The target was a TfoX/Sxy family protein from Pleionea, possibly a single domain of it. Its binding site spanned several helices and the adjoining loops, mixing charged and hydrophobic side chains.

The target sequence: MTKTSTMAPIESLRNLGPKSAQWLAAIDVYTYDDLQKLGPVTAYRLLQSAGYKVSLSLLYAMYGALEDLVWNQLPQTTKDDLIAALNDQPSPFA

The starting binder, a nanobody: QVQLVESGGGLVQAGGSLRLSCAASGSIDDRPYRGWYRQAPGKQRELVAAITRTGKPFYADSVKGRFTLSRDNAKNTVYLQMNSLKPEDTAVYYCNVKNDDNYWGQGTQVTVSS

In silico complex, binder last:
């Protein structure tokens, strides 16, 4: 893991930018550390509750930002596990 | 290490109210995310309410307007005030803390009879 500082601002993370940073700020997520502590599935649910039109692409983007992976190149097993958590199914991400 | 203890569950008739408490002990930072989830028989656990680090509350659509999440930082405790309870609110309610790790309480049963 080269180099994602725990204090890195959201907009500097892979897959994420100023729009994502603005949305995540609404749920008090400003840095890598904030996103990691909350987790991408909970972040997705809080954004949805706040009225944002979230998507699976955003879910993958947030996970990839934490793991320094391009959002559309996540392993299929990872995508399946993230989707399972969103559908309230057994998942390591629930 | 964080330990969470839920209390306040019980049996109540439809239309009634209950207040759940979740006391946290151990080492948590000043501003963890805290929330309540519930699991009904035969269903998966679902988010009910969460409060962010600055105190912003968020609710599932099914409970908006009926449930209120609050916190008392001096007691390291969050509360879920549940009003206008319905039979479909029957579930085990779990409190949750997200900081360096993801901590859960052992659950408290809420049963709403018709």
């Amino acid at each position: 893991m080269t180099k994602t500082s725990t204090m890195a601002p959201i907009e500097s993370l892979r897959n994420l930018g100023p729009k994502s940073a603005q949305w995540l700020a609404a749920i008090d997520v400003y840095t890598y550390d904030d996103l990691q502590k909350l987790g991408p599935v909970t972040a997705y649910r809080l954004l949805q509750s706040a009225g944002y039109k979230v998507s699976l692409s955003l879910l993958y983007a947030m996970y990839g930002a934490l793991e320094d992976l391009v959002w559309n190149q996540l392993p299929q097993t990872t995508k399946d596990d993230l989707i399972a958590a969103l559908n309230d199914q057994p998942s390591p991400f629930a | 290490q964080v330990q969470l203890v839920e209390s306040g569950g019980g049996l109540v008739q439809a239309g009634g109210s209950l207040r759940l408490s979740c006391a946290a002990s151990g080492s948590i930072d000043d501003r963890p995310y805290r929330g309540w989830y519930r699991q009904a028989p035969g269903k998966q656990r679902e988010l009910v309410a969460a409060i962010t680090r600055t105190g912003k509350p968020f609710y599932a659509d099914s409970v908006k307007g009926r449930f209120t999440l609050s916190r008392d930082n001096a007691k390291n405790t969050v509360y879920l005030q549940m009003n206008s309870l319905k039979p479909e609110d029957t579930a085990v309610y779990y409190c949750n803390v997200k900081n360096d790790d993801n901590y859960w309480g052992q659950g408290t049963q809420v049963t709403v009879s018709s």

Residues are numbered sequentially along each chain, without an antibody numbering scheme. All structures and outcomes here came from a prediction model, and real binding may differ.

At the start, the binder's CDR2 loop gathered around target D28 and D34, while its Y33 and F58 rested on a hydrophobic patch around target L46. Each trial was compared with the incumbent, the best design up to that point.

The first trial, D100G in CDR3, was expected to help. The aspartate had only grazed target K37, whereas glycine made a backbone-to-backbone hydrogen bond with it. Glycine's flexibility probably let the loop settle there, and the edit was kept.

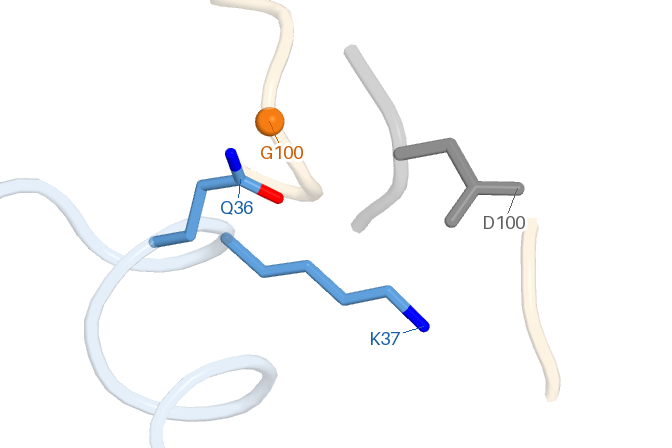
D100G beside target Q36 and K37, with the old side chain in gray, the new in orange and target residues in blue. These views use one predicted model apiece and draw its polar contacts as dashes; the description keeps to bonds found in a majority of the models.

Trial 2, Y33R in CDR1, was far inferior by the score. The tyrosine had lain against target L38 and L46, and with arginine the model could not place the binder reliably. A flexible, charged side chain was presumably a poor partner for those leucines.

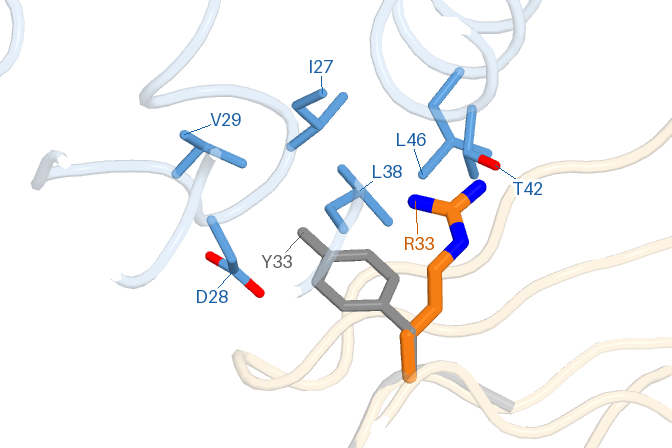
Y33R, laid onto the earlier design's pose, near target L38, T42 and L46.

Trial 3, T54V in CDR2, was expected to hurt. Threonine had touched target D28 and hydrogen-bonded to it; with valine, the binding arrangement became uncertain. The two are similar in shape, which suggested that the polar group mattered.

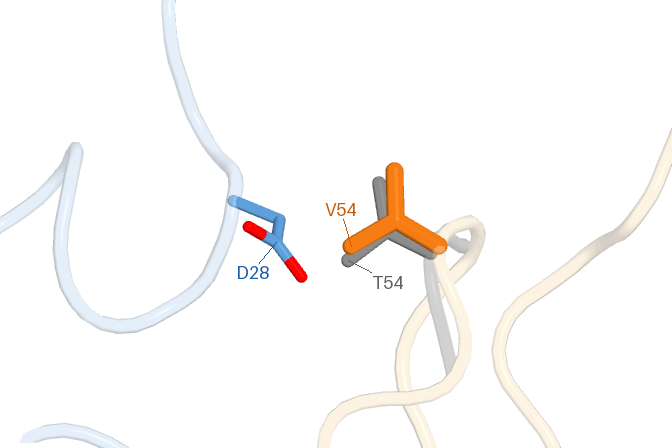
T54V next to target D28.

Y33F, in trial 4, was expected to reduce affinity sharply. Phenylalanine kept the ring that had covered target L38 and L46, yet no dependable complex emerged. The missing hydroxyl may explain this: tyrosine had hydrogen-bonded to the backbone of target I27 and D28 in the starting design, although those bonds were not evident in the incumbent.

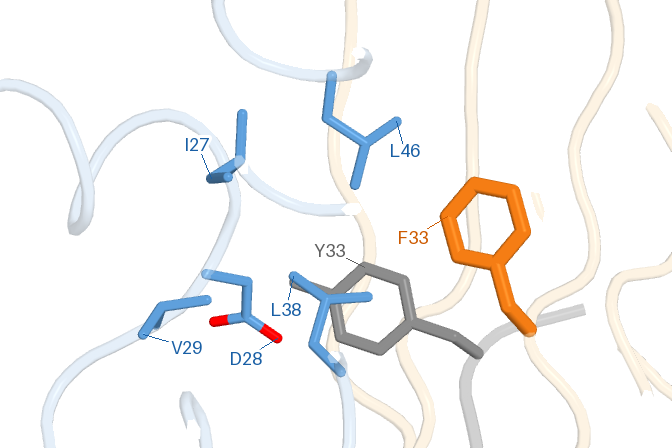
Y33F among target I27, D28, L38 and L46.

Trial 5 made K56Y in CDR2, which was expected to hurt badly. Lysine had formed a salt bridge with target D28, and the tyrosine variant had no trustworthy placement. A bulky, neutral ring probably suited this acidic spot poorly.

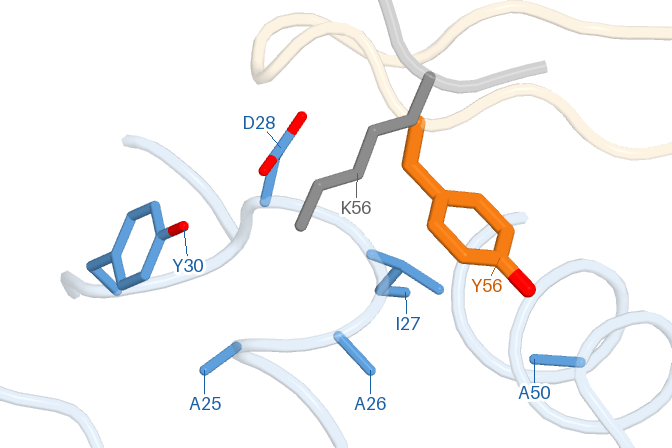
K56Y, laid onto the earlier design's pose, near target A26, I27 and D28.

Trial 6 paired P32A in CDR1 with T54R, and the result was superior by the score. Binder position 32 made no stable contact before or after. Where threonine had engaged only target D28, arginine bonded to that residue's backbone, lay against Y30 and formed a salt bridge with D34.

Binder R53 also gained a salt bridge to target D33, while binder K56 lost its own to D28. A long, positive side chain plausibly suited this acidic cluster, but the credit could not be divided between the edits. Both were carried forward.

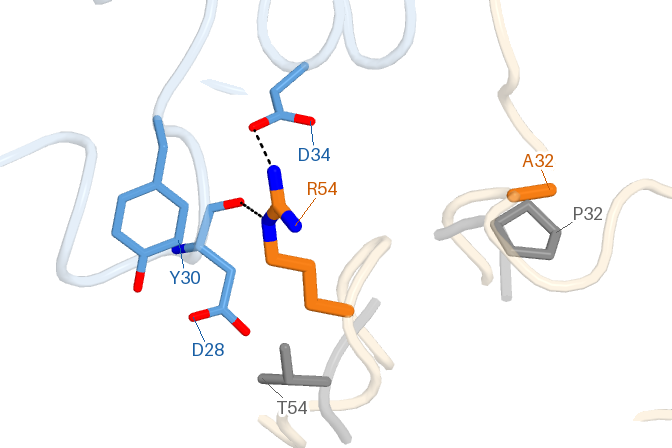
T54R and P32A, with target D28, Y30 and D34.

In trial 7, Y33R together with F58V in CDR2 was expected to hurt greatly. The tyrosine had covered target L38, T42 and L46, and the phenylalanine had touched I27. Without them, the model found no convincing fit. Y33R had already done similar damage alone, so this said little about F58V.

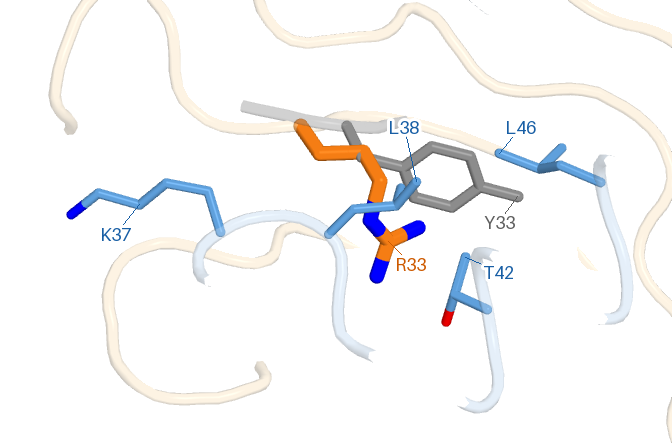
Y33R beside target K37, L38, T42 and L46.

Trial 8, Y33L, was much inferior by the score. Leucine still reached target L38 and L46 but lost T42, and hydrogen bonds to target D88 and A94 disappeared elsewhere. Hydrophobicity alone seemed insufficient at this position.

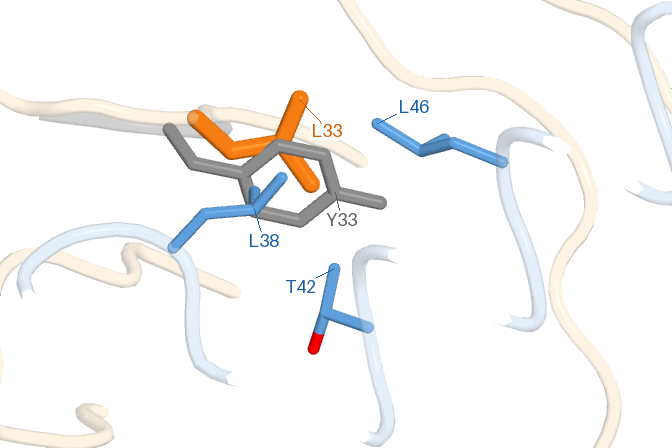
Y33L with target L38, T42 and L46.

Trial 9 combined T52V and Y59L, both in CDR2, and was expected to reduce affinity substantially. Threonine had hydrogen-bonded to target D28, while the tyrosine had merely brushed S49. The variant could not be positioned with confidence. Losing the threonine hydroxyl was a plausible cause, though neither edit was tested alone.

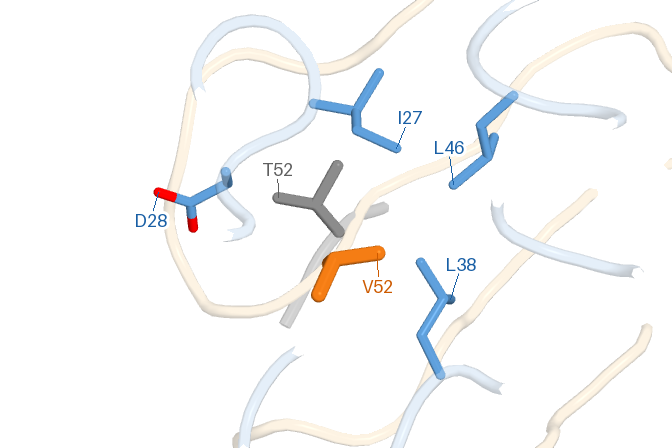
T52V near target I27, D28, L38 and L46.

R31F in CDR1, trial 10, was expected to enhance affinity. Neither side chain held a steady contact with the target. However, neighboring binder A32 now nestled against target K37 and L38, while a few contacts elsewhere lapsed. The benefit may have come indirectly, through the loop's shape, and F31 joined the incumbent.

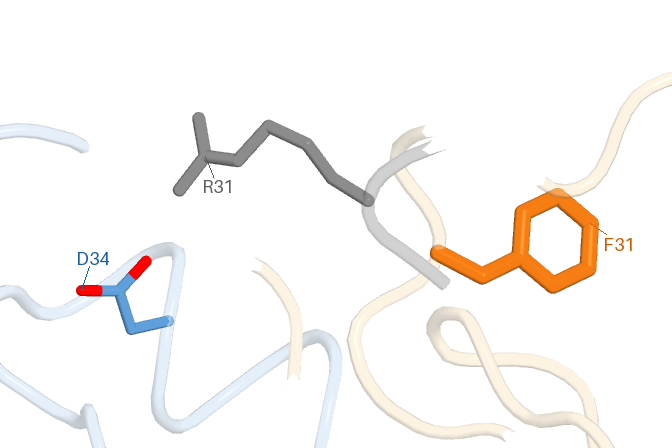
R31F with target D34.

Trial 11, P57I in CDR2, was superior by the score and was also retained. Neither proline nor isoleucine engaged the target consistently, so the contacts did not explain the gain.

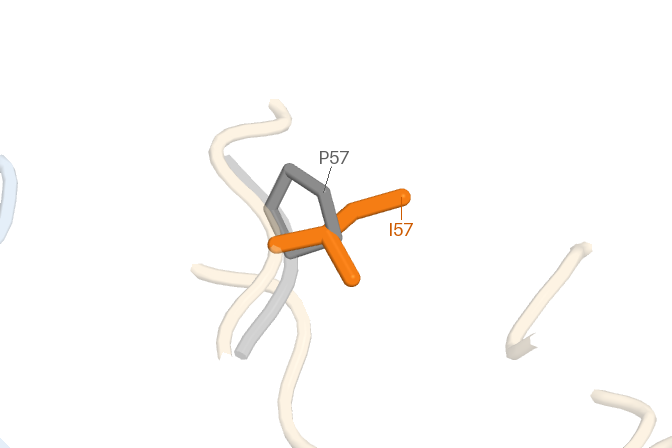
P57I, with no target residue close enough to be drawn.

Trial 12 joined A50S in CDR2 with N99G in CDR3, a pair expected to hurt considerably. Before and after, these positions only skimmed target L46 and K37, respectively. Despite some gains elsewhere, binder R53 and K98 lost hydrogen bonds to target D28 and L38. The edits may have disturbed the loops that held those residues in place.

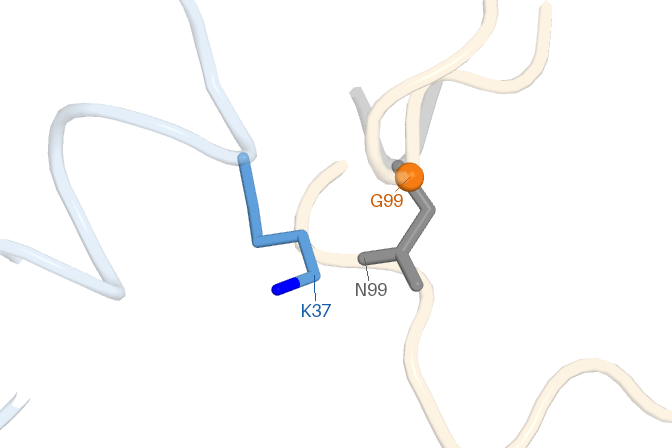
N99G beside target K37.

With A32L and Y33D, trial 13 was far inferior by the score. Leucine lost alanine's contacts with target K37 and L38, and aspartate kept only L38 of the tyrosine's partners. The binder shifted, bringing its R53 near the like charge of target K37. Extra bulk at position 32, a charge facing the leucines, or both could have been responsible.

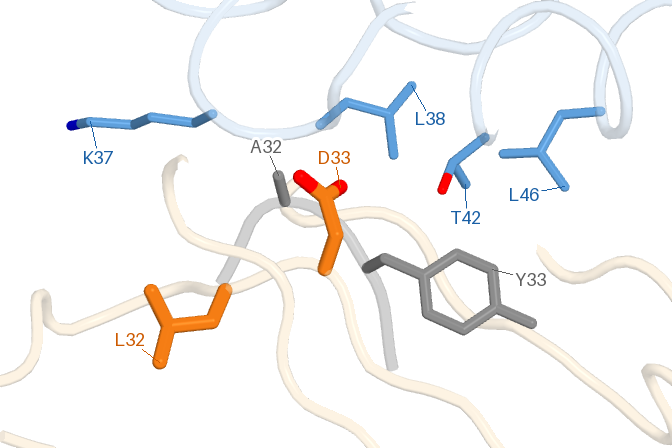
Y33D and A32L, with target K37, L38, T42 and L46.

Trial 14, F58E with N102A in CDR3, was expected to reduce affinity. Phenylalanine had spanned target I27, L46 and A50, but glutamate reached only L46. Alanine gave up asparagine's hydrogen bond to the backbone of target A94. Either loss could have contributed.

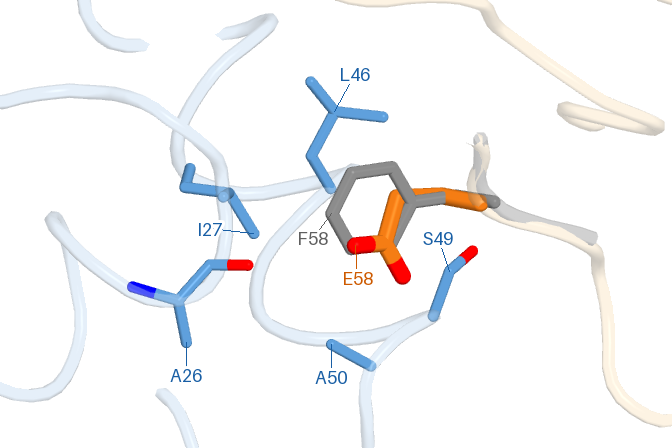
F58E among target I27, L46, S49 and A50.

A50V and R53L, the CDR2 edits of trial 15, were expected to hurt severely. Valine made firmer contact with target L46 than alanine had. Leucine, though, lost all of arginine's interactions, including salt bridges to target D33 and D34, and the binder moved. Removing the charge was a likely cause, but crowding by valine could not be excluded.

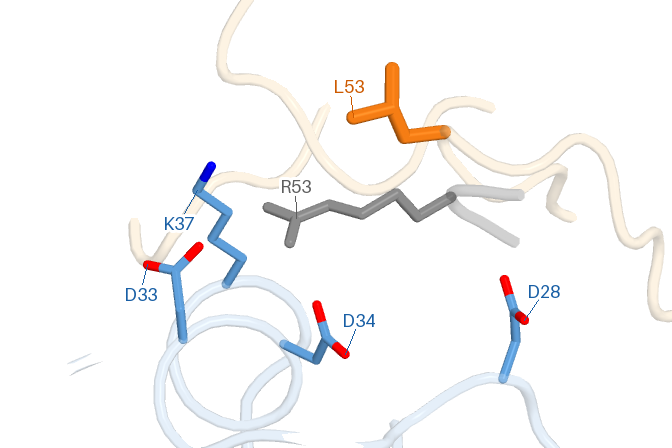
R53L near target D28, D33, D34 and K37.

Trial 16, R54H, was inferior by the score. Histidine kept a backbone hydrogen bond to target D28 and still touched Y30, but arginine's salt bridges to D28 and D34 were gone. Being shorter and mostly neutral, histidine probably could not serve both aspartates.

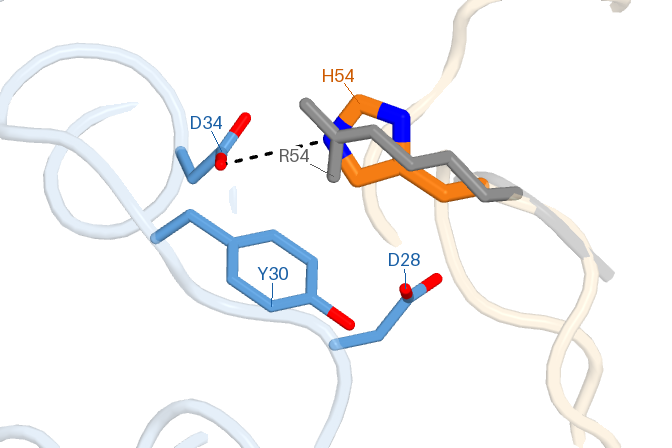
R54H with target D28, Y30 and D34.

Trial 17, N102I, was expected to reduce affinity markedly. Isoleucine rested against target A94 but could not replace asparagine's hydrogen bond to its backbone, and binder R53 lost its backbone bond to target D28. A polar side chain seemed preferable here. Still, the variant carrying N102A had lost the same A94 bond at less cost, so that bond was probably only part of the explanation.

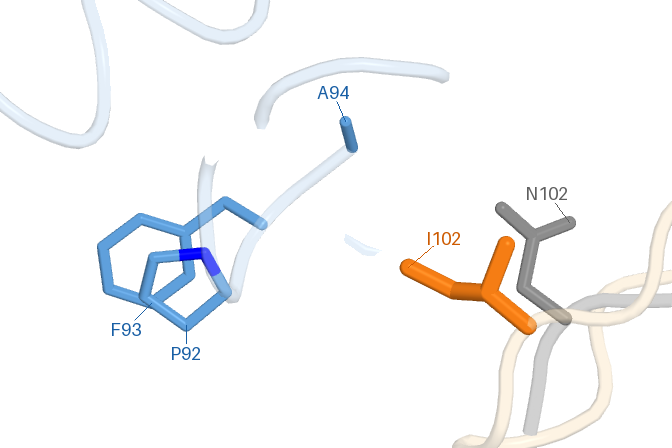
N102I beside target P92, F93 and A94.

The best design overall was the one from trial 11, carrying R31F, P32A, T54R, P57I and D100G. It was far superior to the start by the score, and its interface was predicted with confidence.

Its sequence: QVQLVESGGGLVQAGGSLRLSCAASGSIDDFAYRGWYRQAPGKQRELVAAITRRGKIFYADSVKGRFTLSRDNAKNTVYLQMNSLKPEDTAVYYCNVKNGDNYWGQGTQVTVSS

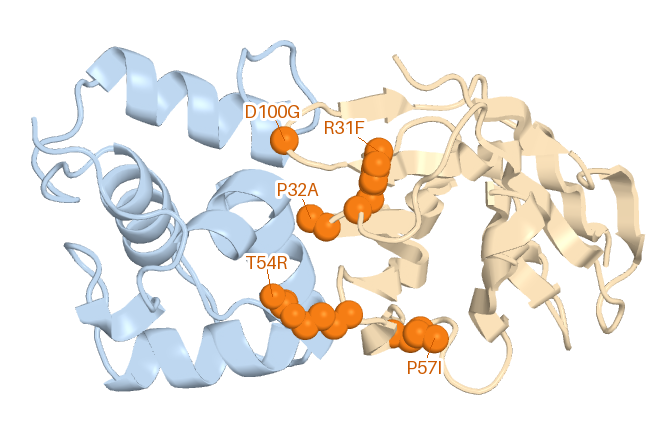
The whole final complex, with the target in pale blue, the binder in pale orange and side chains that differ from the start as orange spheres.

What did this target want from a binder? At the acidic cluster of target D28, D33 and D34, the predictions favored positive and hydrogen-bonding side chains: binder T52, R53, R54 and K56, the last finally bonding to the backbone of target A26. Over the hydrophobic patch of target I27, L38, L46 and A50, they favored tyrosine specifically at binder position 33 and, less certainly, phenylalanine at 58.

Beside target K37, the favored design had small residues, binder A32 and G100. Binder K98 hydrogen-bonded to target L38 and T42, and binder N102 to the backbone of A94. The framework added contacts that were never tested by editing, with binder Y37, Q44 and L47 meeting target R45, N87 and L46, respectively.

The predictions argued against replacing binder Y33, putting charges on the hydrophobic patch, or trading the polar partners of the target's aspartates and A94 for greasy ones. They also favored binder F31 and I57, neither of which held a steady contact, so the loop residues around the interface deserved attention too.